The target was holo-ACP synthase from Faecalibaculum rodentium, an enzyme of the family that attaches a phosphopantetheine arm to acyl carrier protein.

Target sequence: MIEGTGCDLVRISRIDRYLDQLETRILSQADRRLAAGFSRKRRLEFAAGRFALKESLVKAFHGTRTAGSFLIETGESGQPVVVGERLRISCSVSHDGEYAMAWVVVES

The binder was a 126-residue nanobody, numbered here sequentially along its chain rather than by an antibody convention.

Starting sequence: QVQLVESGGGLVQAGGSLRLSCAVSGRIDSDYIVGWFRQAPGKEREFVAGIDLGDGTTYVADSAKGRFTISRDNAKNSVYLQMDSLKPEDTALYYCAAVNLLDLLGSDDPNDFSYWGQGTQVTVSS

Predicted structure:
Amino acid sequence: MIEGTGCDLVRISRIDRYLDQLETRILSQADRRLAAGFSRKRRLEFAAGRFALKESLVKAFHGTRTAGSFLIETGESGQPVVVGERLRISCSVSHDGEYAMAWVVVES
Amino acid sequence: QVQLVESGGGLVQAGGSLRLSCAVSGRIDSDYIVGWFRQAPGKEREFVAGIDLGDGTTYVADSAKGRFTISRDNAKNSVYLQMDSLKPEDTALYYCAAVNLLDLLGSDDPNDFSYWGQGTQVTVSS
Repeated sequence: MIEGTGCDLVRISRIDRYLDQLETRILSQADRRLAAGFSRKRRLEFAAGRFALKESLVKAFHGTRTAGSFLIETGESGQPVVVGERLRISCSVSHDGEYAMAWVVVES
Repeated sequence: QVQLVESGGGLVQAGGSLRLSCAVSGRIDSDYIVGWFRQAPGKEREFVAGIDLGDGTTYVADSAKGRFTISRDNAKNSVYLQMDSLKPEDTALYYCAAVNLLDLLGSDDPNDFSYWGQGTQVTVSS
């Protein structure tokens, strides 16, 4: 049964000023180490995608959880994986240079 | 429940310096950015400088880079904007503002700071 859905669209240029702080607040330690090897353009895309995903999760849980309560890691194929949740979470992130988008479906 | 009280504005000649102060009170923590905006007559309000209360990282707009410095004094709960080498085009009403960073980045409006001071006038004469 679908318990919730959420999506979010982030203009990547909006986060440029605050990239370092966003990374510190939303990336796991492993993802921060991964992102440290990226160009700035790739760092922006990666962080914007993770932010969009966290915002999508907040919406999918109807505001009962904060963005900080979700742990997102990077899978072997480079895909985002929401870990440590009892409910089944399916998610995807995409970007095209100006925007990052994420969406989630939460199922019981 | 956050209050911001600005001071230090005034009249100064071109090339001069001013220091603006923003006294910060209420429920504000390390997740906040405190910053300065300005608005000249007939223009839109623009970001000038900001400081992350968590790690002290500063942000300065290109128009102010090299001339303005933002800093804070945790003991006094105050944020300062040191303005050097002032130009007539720096004439504006200067506002202190505060926002939780993640709330700002989640907003559709990049100027959607949550708390604003009353503004202090800076006038730079030639």

The site was mostly helical, taking in the target's Arg14, Ile15, Gln21, Leu22, Arg25, Ile26, Phe51, Glu55 and Ala67, with Arg17 and Tyr18 in a loop. All structures and outcomes described here are model predictions, untested by experiment.

At the start, the binder's CDR3 laid Leu101, Leu102, Leu104 and Leu105 across this surface and made backbone hydrogen bonds to the target's Arg14. CDR2 gathered around the target's Gln21, CDR1 reached Tyr18 and Arg25, and the binder's framework Phe47 rested on Arg17. Every substitution below was in the binder, and each mutant was made from, and compared with, the working design, meaning the best one up to that point.

In the computational screen, D31M/D52N/Y59Q was predicted to weaken binding greatly. The binder's Asp31 in CDR1 had only grazed the target's Arg25. In CDR2, Asp52 had formed a salt bridge with Arg25 and leaned on Gln21, while Tyr59 had covered Arg17 and Tyr18 and hydrogen-bonded to Gln21. The mutant could not be placed reliably, and the lost charges could not be separated from the lost ring as causes.

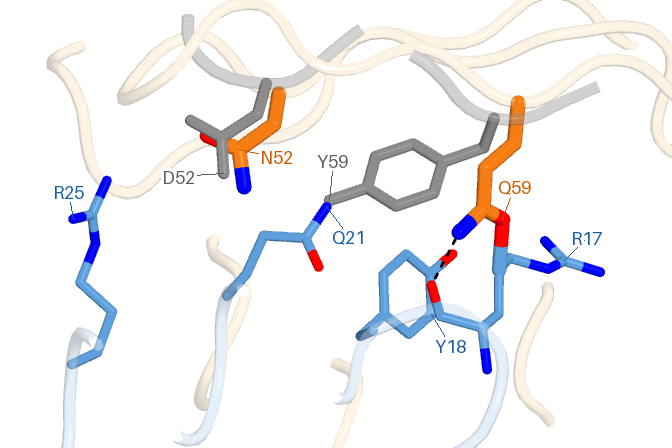
Y59Q and D52N beside the target's Arg17, Tyr18, Gln21 and Arg25, with old side chains in gray, new ones in orange and target residues in blue. Throughout, dashed lines are the polar contacts of just the one model drawn; the text follows the consensus of the predictions, so the two can differ.

With S30T, the complex was expected to form about as readily as before. The binder's Ser30 in CDR1 had hydrogen-bonded to the target's Arg25 through its backbone, whereas threonine only brushed that residue. The bond apparently mattered little, and the working design kept its serine.

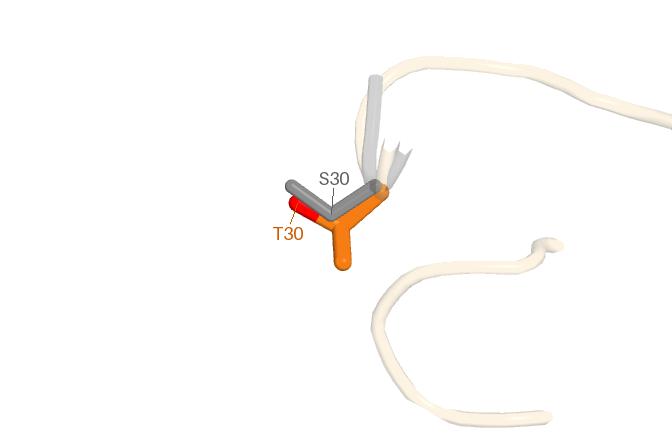
S30T, with no target residue near enough to be drawn.

Computed against the working design, L102T was strongly negative for binding. The binder's Leu102 in CDR3 had lain against the target's Arg25 and Phe51, and no dependable pose emerged with threonine. A shorter, more polar side chain probably could not cover the phenyl ring and the arginine's hydrocarbon stem as leucine had.

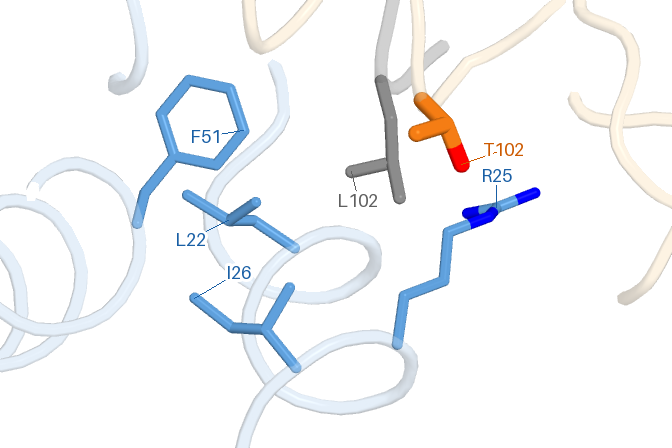
L102T laid onto the earlier design's pose, near the target's Leu22, Arg25, Ile26 and Phe51.

Under G54S, predicted affinity moved upward. The binder's Gly54 in CDR2 had made no lasting contact, and serine only skimmed the target's Gln21 and Arg25. Around it, the backbone hydrogen bond to Arg25 passed from the binder's Ser30 to Asp31, the bond to Gln21 passed from Tyr59 to Asp52, and Ile33 left the target's Tyr18. The benefit may have come from settling the loop, since serine is less flexible than glycine. This mutant became the working design.

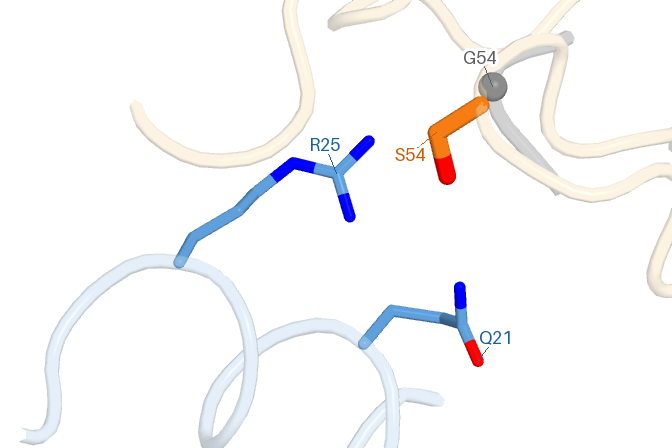
G54S beside the target's Gln21 and Arg25.

D52W/D55T/L102Q seemed, in the model, to hurt binding badly. The binder's Asp52 and Asp55 had both hydrogen-bonded to the target's Gln21, Asp52 had paired with Arg25, and Leu102 had touched Arg25, Ile26 and Phe51. No convincing complex remained. Polar glutamine on that nonpolar patch was a plausible culprit, though it was not tested alone.

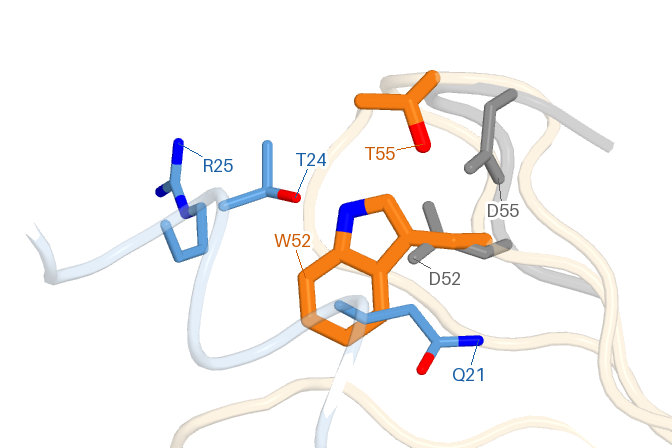
D52W and D55T near the target's Gln21, Thr24 and Arg25.

The prediction for D55Y was much weaker binding. The binder's Asp55 in CDR2 had hydrogen-bonded to the target's Gln21, and the tyrosine mutant found no settled position. A short polar group likely reached the glutamine's amide in a way that a long aromatic side chain could not.

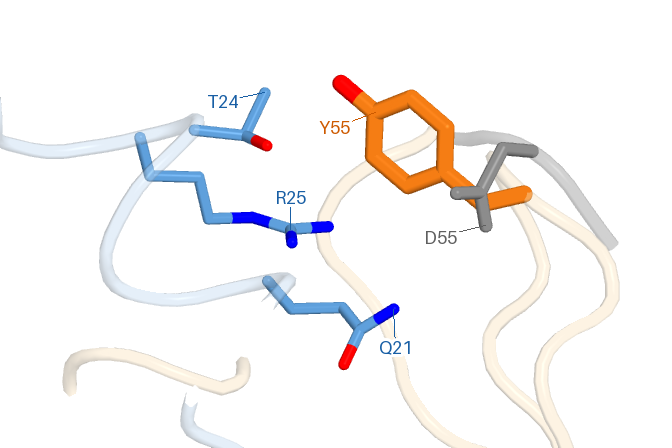
D55Y near the target's Gln21, Thr24 and Arg25.

In the screen, Y32E/D52S/L104I was predicted to weaken binding severely. The binder's Tyr32 in CDR1 had made only glancing contact with the target's Arg25, Asp52 had engaged Gln21 and Arg25, and Leu104 in CDR3 had rested on Tyr18. With all three loops altered and no trustworthy pose, no single substitution could be blamed.

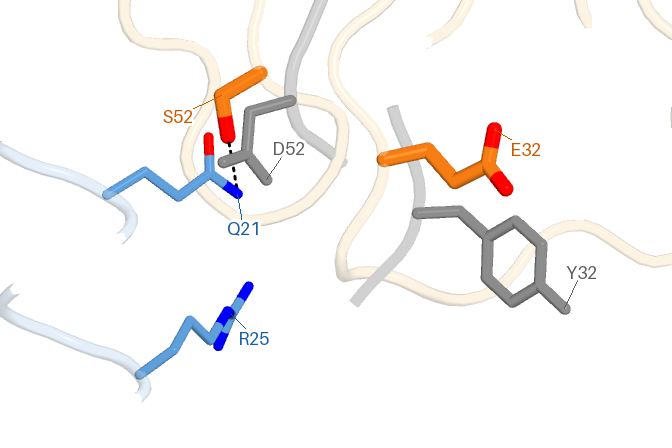
D52S and Y32E with the target's Gln21 and Arg25.

With L105E, the complex was expected to form less readily. The binder's Leu105 in CDR3 had nestled among the target's Ile15, Tyr18, Leu22 and Phe51, its backbone bonded to Arg14. Glutamate held none of these contacts, presumably because burying a charge among nonpolar groups is costly. The binder's Leu102 also left Ile26 and Leu104 left Tyr18, and gains that included a bond from Ser54 to the target's Arg25 did not compensate.

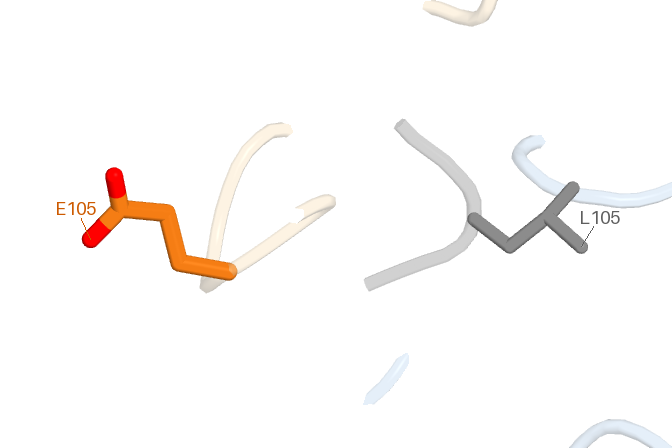
L105E, with the old binder laid onto the new pose and no target residue near enough to be drawn.

Computed against the working design, Y59W/L102R/L105F was heavily unfavorable for binding. The binder's Tyr59 had lain on the target's Arg17 and Tyr18, while Leu102 and Leu105 had shared the nonpolar surface around Phe51. The model could not dock this mutant with any certainty. Every replacement was larger, and arginine would have brought positive charge near the target's Arg25, so crowding or repulsion may have contributed.

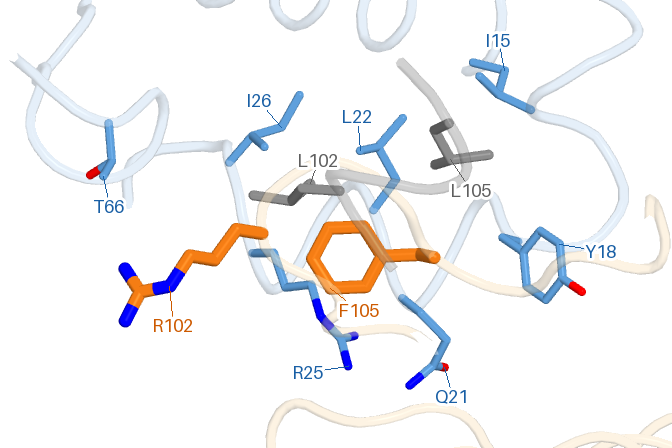
L105F and L102R laid onto the earlier design's pose, among target residues including Ile15, Tyr18, Leu22, Arg25 and Ile26.

Under G106V, predicted affinity fell sharply. The binder's Gly106 in CDR3 had hovered near the target's Arg14, Phe51 and Glu55, and valine pressed against the latter two. The binder's Ile33 regained Tyr18, but Leu102 lost Ile26, Leu105 lost Tyr18 and Asp31 lost its backbone bond to Arg25. The branched side chain may have displaced the neighboring leucines while offering the target's Glu55 no polar partner.

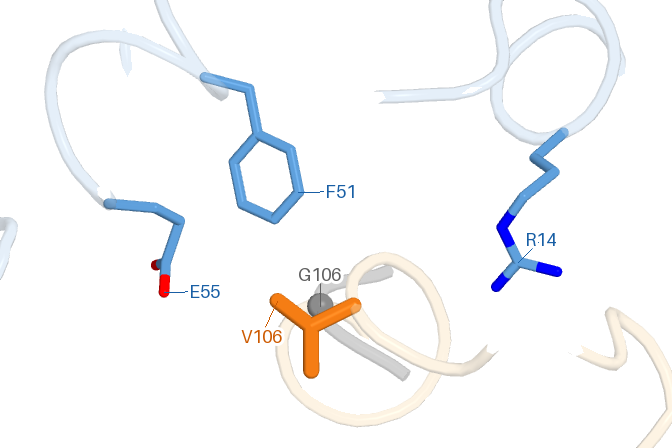
G106V beside the target's Arg14, Phe51 and Glu55.

L104Y appeared in the calculations to do serious harm to binding. The binder's Leu104 had sat against the target's Tyr18, and the mutant yielded no credible pose. A rigid aromatic ring probably fitted this spot less well than the smaller leucine.

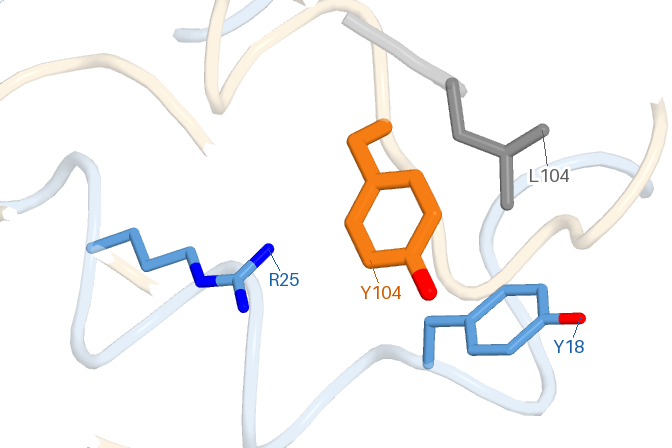
L104Y near the target's Tyr18 and Arg25.

The prediction for P110E was stronger binding. The binder's Pro110 in CDR3 had made no consistent contact, whereas glutamate lay against the target's Arg14, and the backbone of the binder's Leu104 gained a hydrogen bond to that arginine. No salt bridge appeared, but the complementary charge or a loop freed from proline's constraint may have helped. The working design took on this substitution.

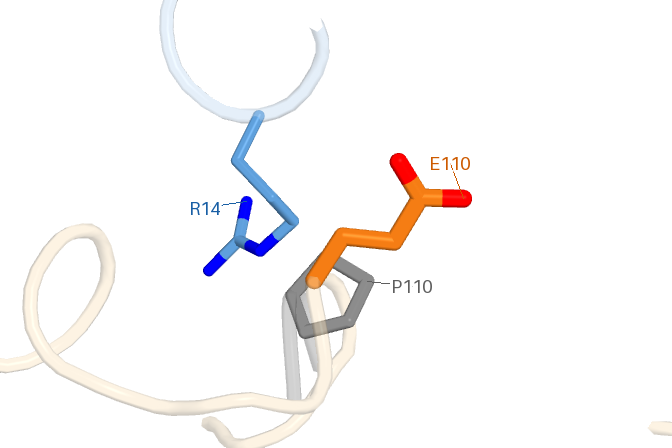
P110E beside the target's Arg14.

In the screen, D52F/G106K/S107K was predicted to strengthen binding. At binder position 52, phenylalanine gave up aspartate's hydrogen bond to the target's Gln21 and salt bridge to Arg25, and packed against Tyr18 and Gln21. The binder's Asp31 exchanged its backbone bond to Arg25 for a salt bridge. In CDR3, Lys106 paired with the target's Glu55, which glycine could not do, and Lys107 kept serine's backbone bond to Arg14.

Elsewhere, the binder's Ile33 returned to the target's Tyr18 as Tyr59 left it, and Phe47 left Arg17. The new aromatic packing and charge pairs were all plausible contributors, but none was isolated. All three substitutions entered the working design.

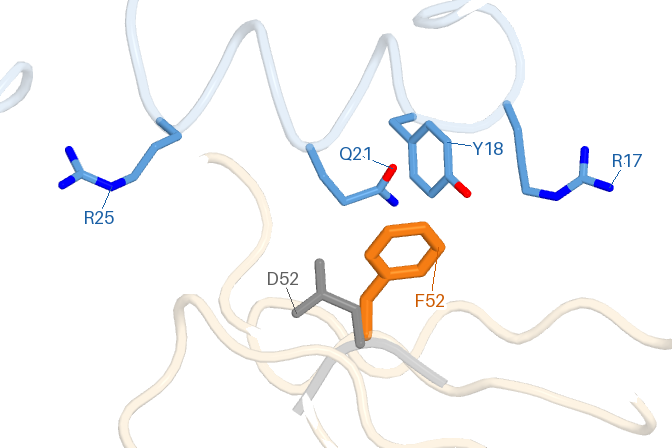
D52F among the target's Arg17, Tyr18, Gln21 and Arg25.

With Y59Q, the complex was expected to form far less readily. The binder's Tyr59 had packed against the target's Arg17, and glutamine kept that contact while adding hydrogen bonds to the arginine's side chain and backbone. However, the binder's Asp55 lost its bond to Gln21, and Glu110 lost one it had by then formed with Tyr18. The tyrosine ring may have supported the surrounding interface in a way the new bonds could not replace.

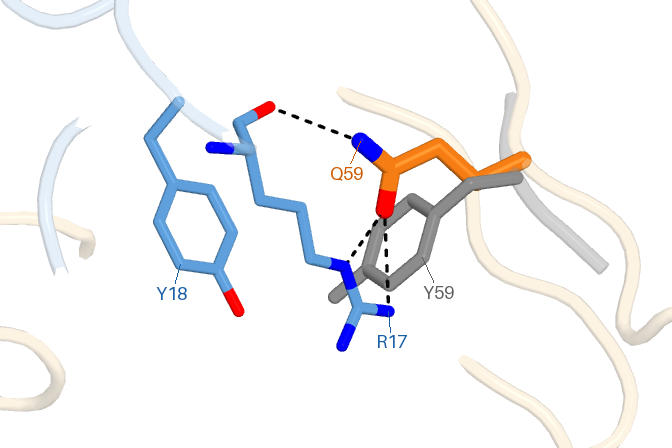
Y59Q beside the target's Arg17 and Tyr18.

Computed against the working design, D55R was negative for binding. The binder's Asp55 had bonded to the target's Gln21, while arginine found no steady partner, perhaps being too long and poorly suited to an arginine-rich surface. In the binder's CDR3, Leu105 also lost the target's Ile15, and Lys106 lost its salt bridge to Glu55.

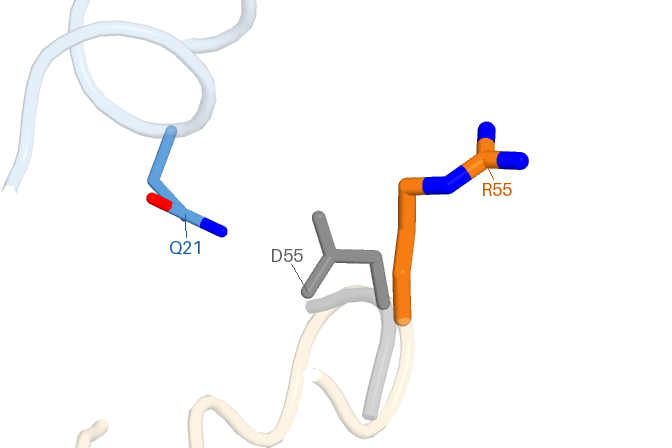
D55R near the target's Gln21.

Under L104F, predicted affinity moved downward. At this binder position, phenylalanine preserved leucine's contact with the target's Tyr18 and backbone bond to Arg14, and also packed against Arg14. The binder's Lys106 gained bonds to the target's Asp8 and Leu9, but Ile33 and Leu101 lost Tyr18, the latter shifting to Arg25, and Tyr59 lost Arg17. As with tyrosine, the ring seemed a poorer fit than leucine.

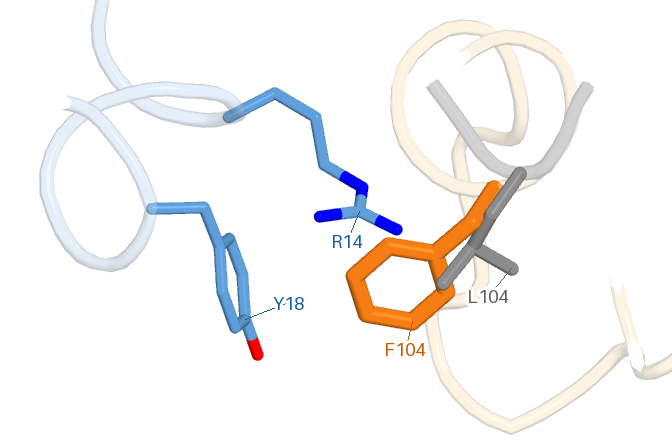
L104F beside the target's Arg14 and Tyr18.

D55T/L102Y/L105Y seemed, in the model, to hurt binding considerably. The binder's Thr55 kept aspartate's bond to the target's Gln21. Tyr102 held Arg25 and Phe51 but lost Ile26, while Tyr105 held Ile15, Leu22 and Phe51, reached Arg14, and traded packing on Tyr18 for a bond to its backbone. Despite gains elsewhere, the binder's Phe52 left Tyr18, Leu104 lost its bond to Arg14, and Lys106 no longer packed on Glu55. The bulkier tyrosines may have shifted CDR3, although neither was tested alone.

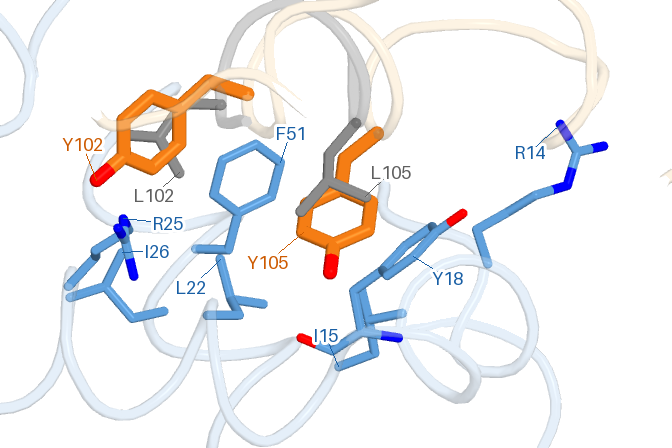
L105Y and L102Y among the target's Arg14, Ile15, Tyr18, Leu22, Arg25, Ile26 and Phe51.

The prediction for S54Y/L101D/L102R was far weaker binding. The binder's Ser54 had just skirted the target's Gln21, Leu101 had lain on Tyr18 and Gln21, and Leu102 had covered Arg25, Ile26 and Phe51. No reliable complex was obtained. Replacing adjacent leucines with charged residues probably disrupted the nonpolar face of CDR3, though the added tyrosine could also have contributed.

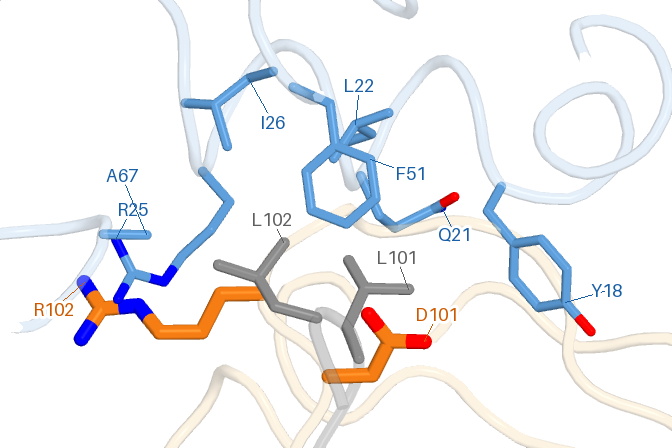
L102R and L101D laid onto the earlier design's pose, near target residues including Tyr18, Gln21, Arg25, Ile26 and Phe51.

The best design overall carried D52F/G54S/G106K/S107K/P110E. It was predicted to bind far better than the starting nanobody, and its interface was modelled with confidence.

Final sequence: QVQLVESGGGLVQAGGSLRLSCAVSGRIDSDYIVGWFRQAPGKEREFVAGIFLSDGTTYVADSAKGRFTISRDNAKNSVYLQMDSLKPEDTALYYCAAVNLLDLLKKDDENDFSYWGQGTQVTVSS

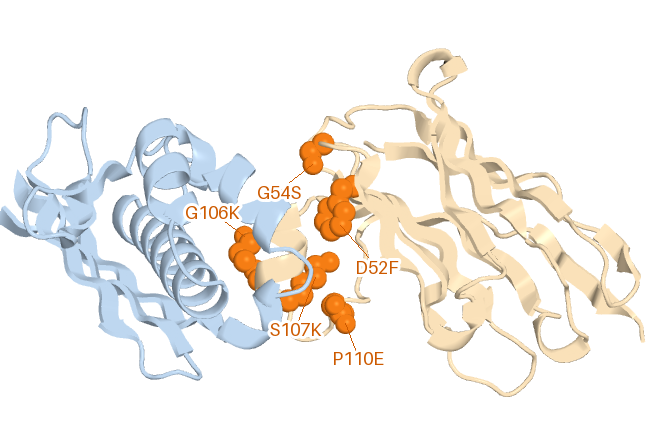
The whole final complex, with the target in pale blue, the binder in pale orange and the side chains that differ from the start as orange spheres.

The predictions favored a binder with a leucine-rich CDR3: Leu102 on the target's Arg25, Ile26 and Phe51, Leu105 among Ile15, Tyr18, Leu22 and Phe51, Leu104 on Tyr18, and Leu101 on Tyr18 and Gln21. In CDR2 they favored serine at 54, a short hydrogen-bonding side chain at 55 facing the target's Gln21, and tyrosine at 59 against Arg17. The binder's Ile33 and Phe52 added packing on Tyr18.

Around that core, the favored design paired the binder's Asp31 with the target's Arg25 and Lys106 with Glu55, bonded Glu110 to Tyr18, and held Arg14 through the backbone at 104 and 107. Phe52, Lys106 and Lys107 were supported only as a set. The predictions argued against polar or charged replacements for Leu102 and Leu105, aromatic rings at 104, long side chains at 55, glutamine at 59 and valine at 106. New contacts at a substituted position were generally not enough when its neighbors lost theirs.